# Mutating a nanobody against an acyl carrier protein

An isoleucine flanked by two aspartates marked the site on the target, an acyl carrier protein from Actinomycetes, placing a hydrophobic side chain between negative charges. All structures and changes in binding were predicted computationally, and none was confirmed by measurement.

Target sequence: MTTTTVLDELRSMLVQVLDQYGLDDVEITRETSFHDDLGLESIDLVTLGSLLVEHYGEHVNLAAFLAELDIDRVIALTVGDLVDFVIARVA

Starting nanobody: QLQLVESGGGLVQAGGSLRLSCTASGSVNSMGWFRQGPGKEREFVASINWDSGKTYYVDSVKGRFTISRDNAKNTLYLQMNSLKSEDTAVYYCAALEISPYYFGIHWGKGTRVTVSS

Computed backbone of the complex, before any changes:
């Protein structure tokens, strides 16, 4: 499994979530920040979490992952961090 | 509708101390303090995980600032000792809320701290 494959899959999921806010043409890279670039308040993380479970299985639990982060780490969270989280959880 | 109310800012001489407070109107997962000095971007100061009580600090305040919480009062504190002119900023309380219906960060309006030499 590669970081490029997971990034492409996450990009597809994020485009689906962002489409309802007219943000579906935003460029998404590993360095893209959820807070600063995508607007954390504009992302339906409940829906994203459901897409992750549907695609990767229940051991990829976004809500549990985010609940363990301190607020400074959530503000700094990037798409690349989520890629790394997914890779670490898939066996 | 999570509300955050800060207090405790003011004018203090270098080497002095201040204690900031922030009361949250509802459940939070993590709370912290950020600050914005003149002409600078907002920067992280300290945070505390609400359940575990684990704390984190930016290096420049370690040993001088202590973050704490009172779960019964749903209140966050920042004890600031050995204050320096560099600590002059507007201090913002922030709270991370995670629920089935919401994921986001709430910000207080800020409280000004001025450290004079």

Numbering is sequential along each chain and follows no antibody scheme. That isoleucine, target Ile71, initially lay against binder Leu96 and Ile105. At each step a script mutated the incumbent, the best binder so far, and only predicted improvements were carried forward.

## Ile105Met

In silico, Ile105Met sharply lowered affinity for the target. Ile105 had rested against target Leu40, Ile71 and Ile75, whereas the variant could not be placed reliably. Methionine is also hydrophobic, so its longer, more flexible shape may have been the problem.

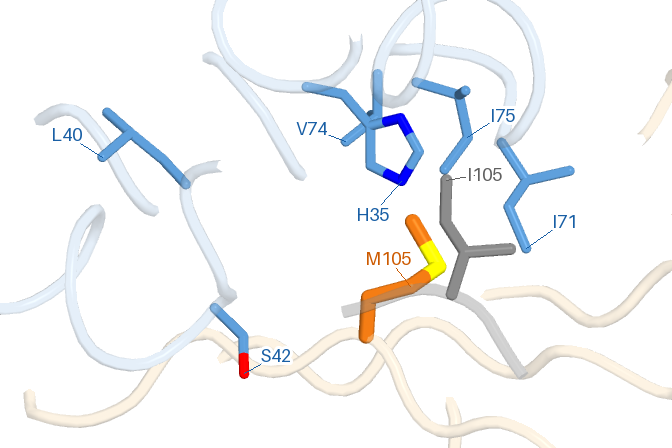
Ile105Met, with the old side chain gray, the new one orange, and target residues including Leu40, Ile71 and Ile75 blue. Each close-up shows one of several predicted models, with close polar atoms joined by dashes; the text counts only contacts that most of the models share.

## Gly32Asp and Ala94Pro

With Gly32Asp and Ala94Pro introduced, the incumbent remained the better predicted binder. Both original residues had grazed target Ile71, and no dependable binding mode emerged. A carboxylate near the target's aspartates or a proline distorting the binder's backbone could have been responsible.

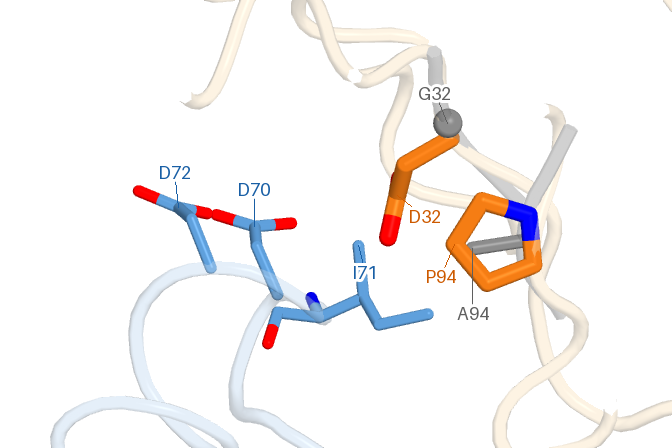
Gly32Asp and Ala94Pro overlaid on the earlier pose, beside target Asp70, Ile71 and Asp72.

## Met31Pro and Ile98Leu

Met31Pro with Ile98Leu left the predicted interaction about as strong as before. Pro31 still skimmed target Ile71, and Leu98 preserved the packing against target Leu66 and Ala67, as suits a similar aliphatic side chain. Contacts elsewhere were both gained and lost, and neither mutation was kept.

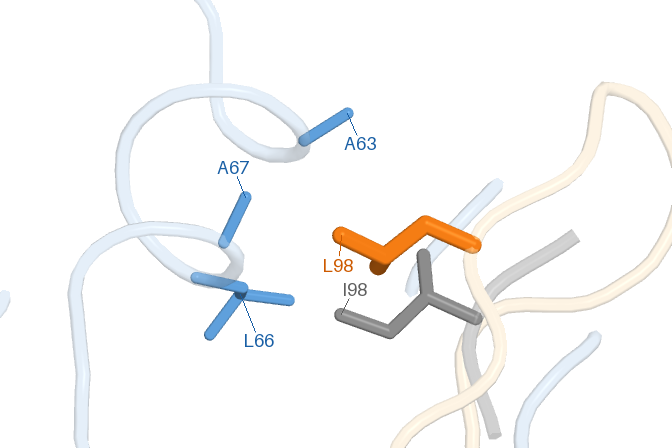
Ile98Leu beside target Ala63, Leu66 and Ala67.

## Ser47Lys and Ala94Val

Computed affinity fell steeply with Ser47Lys and Ala94Val. Ser47 had lightly touched target Asp70, Ile71 and Asp72, and Ala94 had brushed Ile71. The variant's placement was uncertain, suggesting that added bulk outweighed any attraction between lysine and the aspartates.

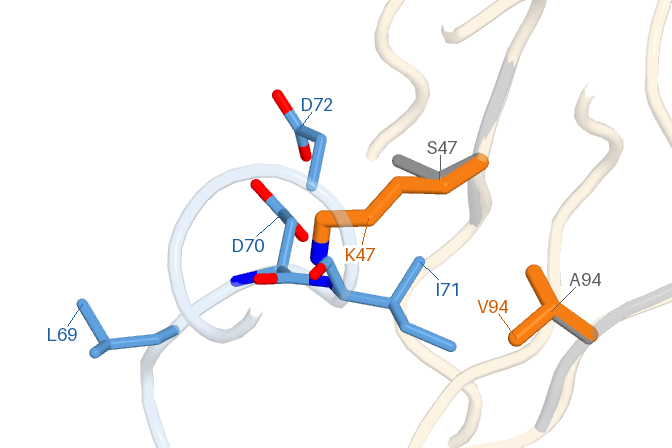
Ser47Lys and Ala94Val overlaid on the earlier pose, near target Leu69 through Asp72.

## Ser30Leu and Ala94Tyr

Against Ser30Leu with Ala94Tyr, the incumbent was predicted to bind far better. Both small residues had bordered target Ile71, with Ser30 also near target Asp70. Either larger replacement may have crowded this stretch, and no credible complex formed.

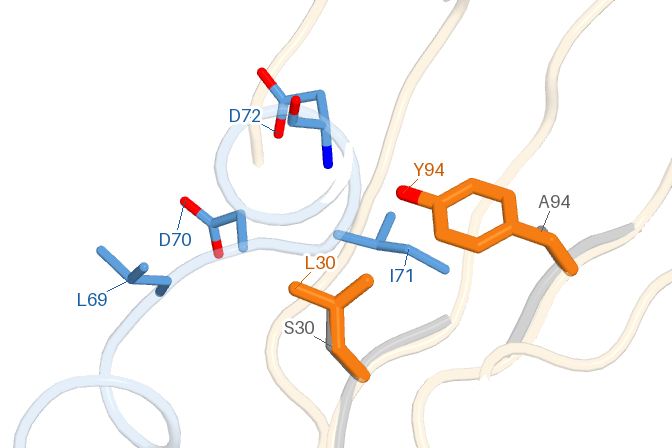
Ser30Leu and Ala94Tyr overlaid on the earlier pose, near target Asp70 and Ile71.

## Ser30Leu and Leu96Met

Ser30Leu with Leu96Met greatly weakened the modelled interaction. Leu96 had packed against target Ile71 and Val74, but the variant's contacts were unresolved. The recurrence of Leu30 cast suspicion on it without clearing Met96.

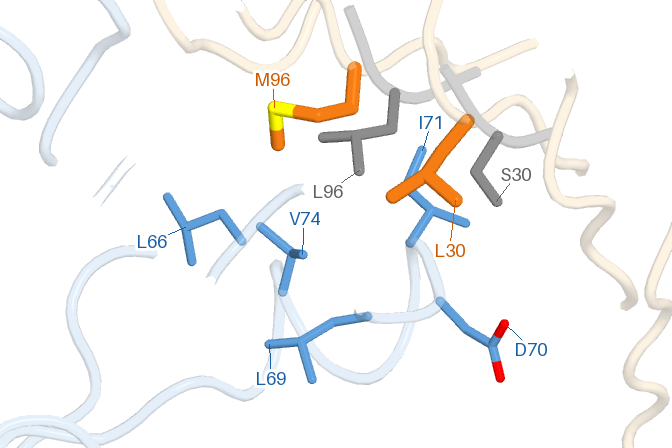
Leu96Met and Ser30Leu near target Asp70, Ile71 and Val74.

## Lys54Arg and Glu97Arg

In silico, Lys54Arg with Glu97Arg raised affinity, and the variant became the incumbent. Lys54 had made no stable contact, whereas Arg54 formed a salt bridge with target Asp70, plausibly helped by its broad guanidinium group. Position 97 had no steady partner before or after, although its charge reversal might have suited the acidic target. Binder Ser30 gained packing against target Asp70 and Ile71, while binder Tyr56 lost its hold on Asp70.

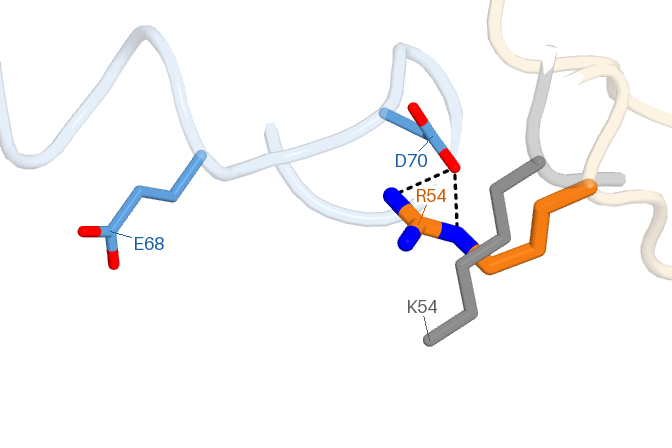
Lys54Arg beside target Glu68 and Asp70.

## Ser30Lys and Phe103His

The incumbent was expected to bind better than the variant carrying Ser30Lys and Phe103His. Position 30 traded its hydrogen bond to the backbone of target Ile71 for bonds to that of Ala67 and Leu69. His103 made a backbone hydrogen bond with target Ser42 but lacked phenylalanine's packing against target Leu66 and Val74. Binder Ser47 and Asn49 also lost hydrogen bonds to target Asp72 and Asp70, so the new contacts apparently fell short of compensating.

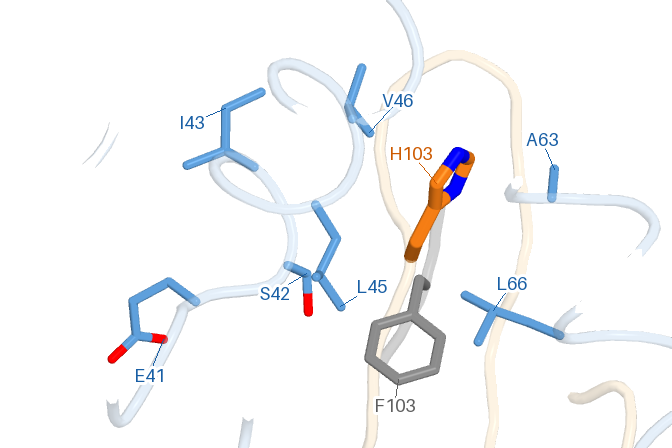
Phe103His among target Ser42, Leu45, Val46, Ala63 and Leu66.

## Ser47Ile

Ser47Ile alone severely weakened the predicted interaction. The incumbent's Ser47 had hydrogen-bonded to target Asp72, and the variant found no convincing orientation. Isoleucine removed the hydroxyl and probably pushed nonpolar bulk against the carboxylate.

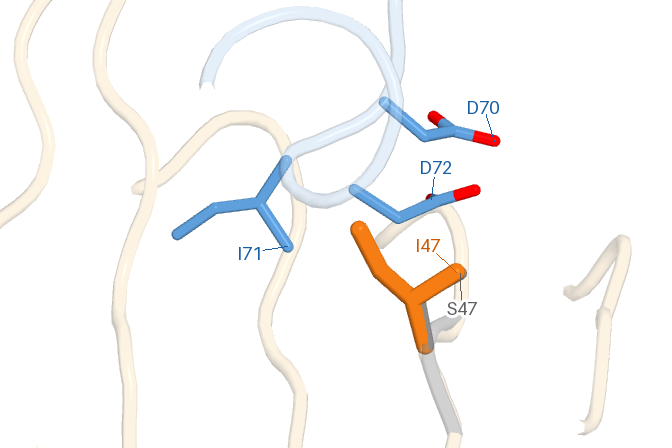
Ser47Ile overlaid on the earlier pose, beside target Asp70, Ile71 and Asp72.

## Arg54Lys

The reversion Arg54Lys lowered computed affinity. Arg54 had bridged to target Asp70, whereas the lysine variant could not be positioned with confidence. Because Arg97 stayed in place, this step isolated a benefit of arginine at 54 that positive charge alone did not supply.

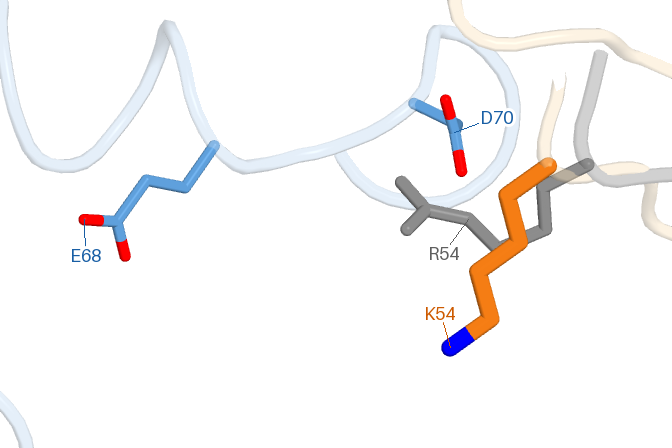
Arg54Lys beside target Glu68 and Asp70.

## Tyr102Leu

With Tyr102Leu, the incumbent was roughly matched as a predicted binder and was retained. Tyrosine had lacked a steady contact and leucine only brushed target Ser42, consistent with a peripheral position.

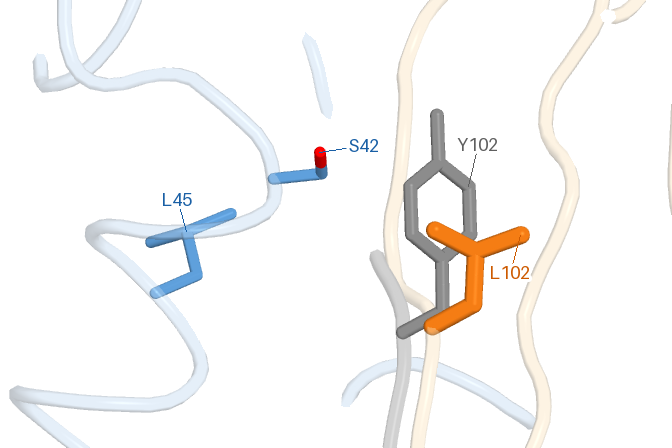
Tyr102Leu near target Ser42 and Leu45.

## Leu96Ala

Leu96Ala strengthened the modelled interaction and was carried forward. Alanine scarcely reached target Ile71 and Val74, where leucine had packed. However, binder Phe34 gained contact with target Asp72, and binder Ile98 and Pro100 with target Ala63. The smaller side chain may have let the surfaces settle together, despite the loss of binder Asn49's hydrogen bond to target Asp70.

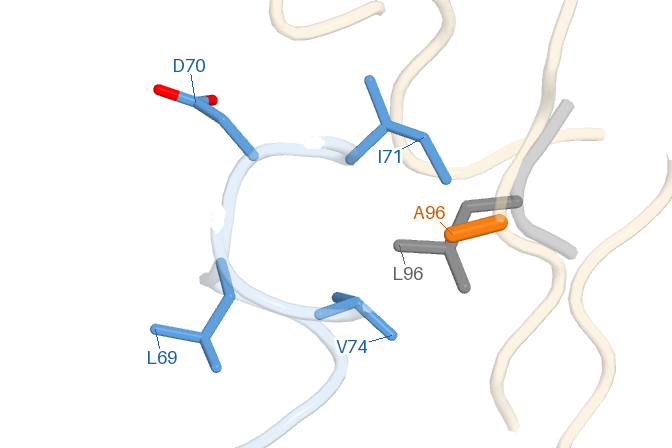
Leu96Ala beside target Ile71 and Val74.

## Tyr102Leu and Phe103Lys

In silico, Tyr102Leu with Phe103Lys lowered affinity greatly. In the incumbent, Tyr102 now leaned on target Ser42, and Phe103 lay against target Leu45, Val46, Leu62, Ala63 and Leu66. The variant gave no reliable complex. Since Leu102 had been tolerated earlier, a charge in this hydrophobic patch was the likelier cause.

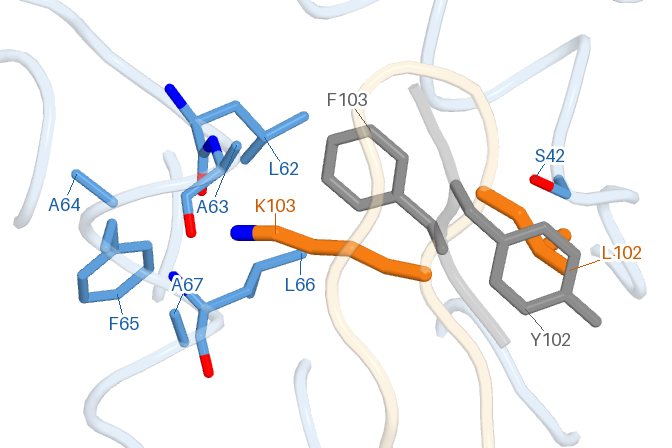
Phe103Lys and Tyr102Leu overlaid on the earlier pose, near target Ser42, Leu62, Ala63 and Leu66.

## Ser47Met and Ala95Phe

Ser47Met with Ala95Phe left the incumbent much the better predicted binder. Methionine could not reproduce serine's hydrogen bond to target Asp72, and phenylalanine added a ring where alanine had just reached target Ile71. Either could explain why the variant had no well-defined placement.

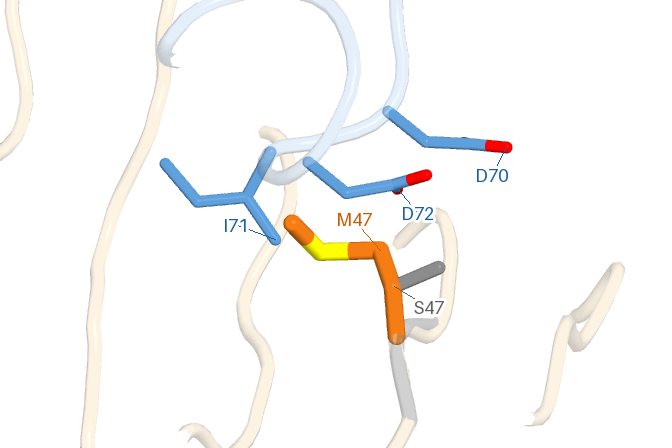
Ser47Met overlaid on the earlier pose, beside target Asp70, Ile71 and Asp72.

## Tyr101Val and Phe103Lys

Tyr101Val with Phe103Lys drastically weakened the computed interaction. Tyr101 had only skimmed target Ser42 and Val46, whereas Phe103 had occupied the hydrophobic patch. The new contacts were indeterminate, and lysine again seemed the probable cause, though it was not tested alone.

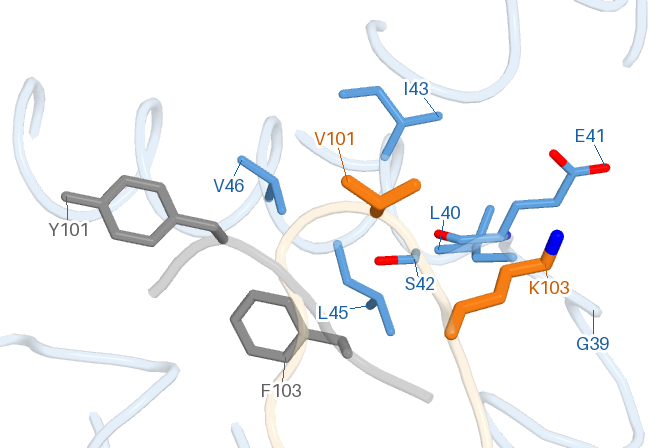
Phe103Lys and Tyr101Val overlaid on the earlier pose, near target Ser42, Leu45 and Val46.

## Ser99Thr and Phe103Ile

Predicted affinity rose with Ser99Thr and Phe103Ile, and both entered the incumbent. Ile103 kept phenylalanine's hydrophobic partners and its backbone hydrogen bond to target Ser42. Thr99, like serine, grazed target Ala63, against which binder Pro100 no longer packed. These contacts did not explain the gain, and neither mutation could be credited separately.

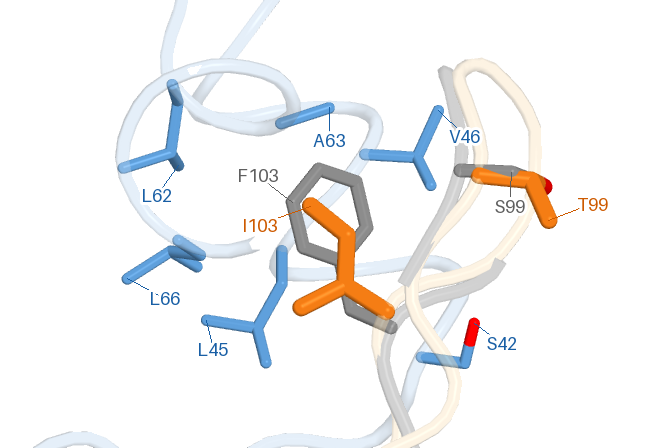
Phe103Ile and Ser99Thr among target Ser42, Leu45, Val46, Leu62, Ala63 and Leu66.

## Tyr101Glu

The Tyr101Glu variant about equalled the incumbent in predicted binding and was not adopted. Both side chains made only glancing contact with target Ser42 and Val46, which probably left room for the charge to stay solvated.

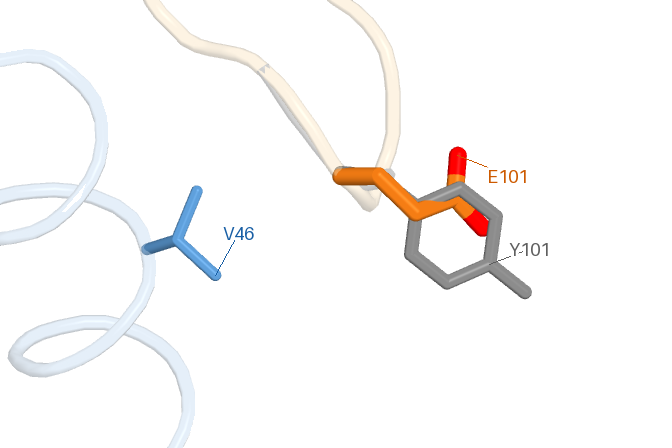
Tyr101Glu near target Val46.

## Ser30Tyr and Ile103Met

Ser30Tyr with Ile103Met made the modelled interaction far weaker. Ser30 had fitted against target Asp70 and Ile71, and Ile103 against the hydrophobic patch, but the variant lacked a trustworthy pose. Crowding by tyrosine would fit the earlier results at position 30, although methionine may have contributed.

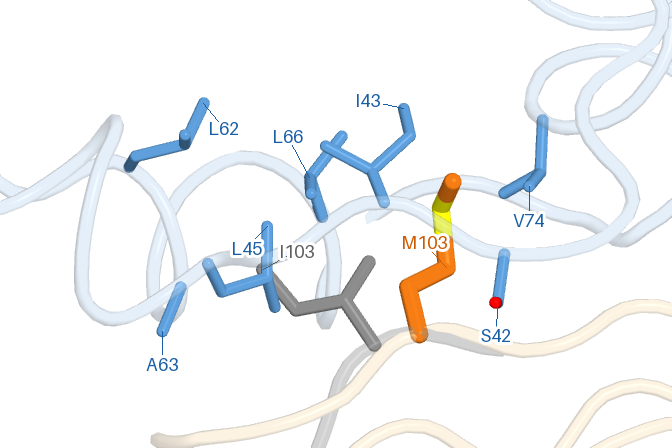
Ile103Met among target Leu45, Leu62, Leu66 and Val74.

## Asn29Phe and Ala94Leu

In silico, Asn29Phe with Ala94Leu cut affinity sharply. Asn29 had brushed target Ala67, while Ala94 by now packed against target Ile71. No clear binding mode remained, possibly because leucine overfilled the space that alanine had occupied.

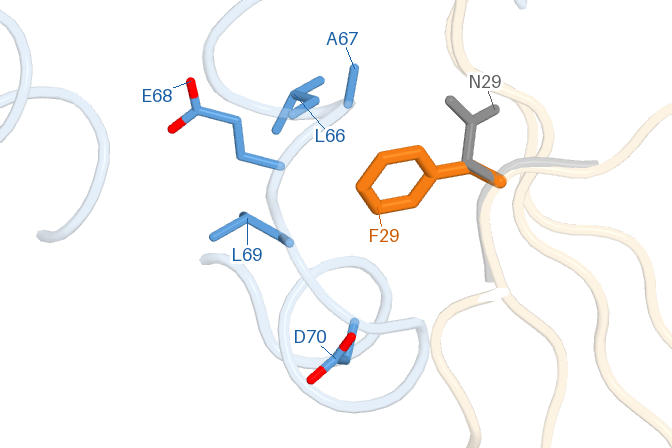
Asn29Phe overlaid on the earlier pose, near target Leu66 through Asp70.

## Lys54Arg, Leu96Ala, Glu97Arg, Ser99Thr and Phe103Ile combined

The best design carried these five mutations and was predicted to bind far better than the starting nanobody, with moderate confidence in its interface.

Final sequence: QLQLVESGGGLVQAGGSLRLSCTASGSVNSMGWFRQGPGKEREFVASINWDSGRTYYVDSVKGRFTISRDNAKNTLYLQMNSLKSEDTAVYYCAAARITPYYIGIHWGKGTRVTVSS

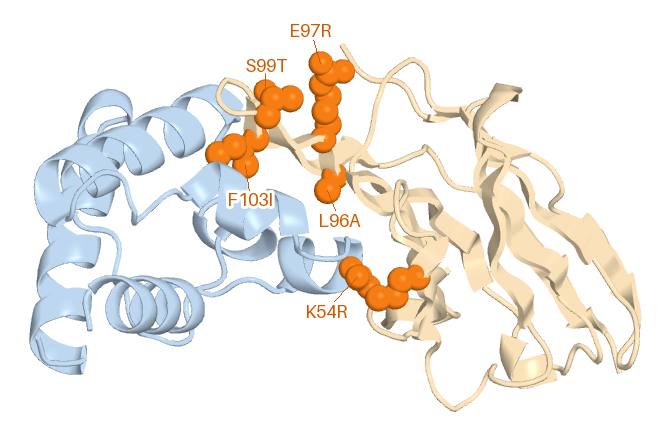
The final complex, with the target pale blue, the binder pale orange and side chains differing from the start as orange spheres.

The predictions favored a hydrophobic face with polar partners for the target's aspartates. Binder Ile103 covered target Leu45, Val46, Leu62, Ala63 and Leu66, with binder Ile98 alongside, while binder Phe34, Ile105 and Trp107 gathered around target Ile75. Arginine was preferred at binder position 54, opposite target Asp70, and serine at 47, opposite target Asp72. The unmutated binder Arg42 bridged to target Asp36.

Around target Ile71, the predictions favored small binder residues: Ser30, Ala94 and Ala96. Positions 101 and 102 tolerated the single substitutions tried. The changes to avoid were methionine at 105, lysine at 54, bulk at 47 and, on the evidence of paired mutations only, larger residues at 30 or 94 and lysine or histidine at 103.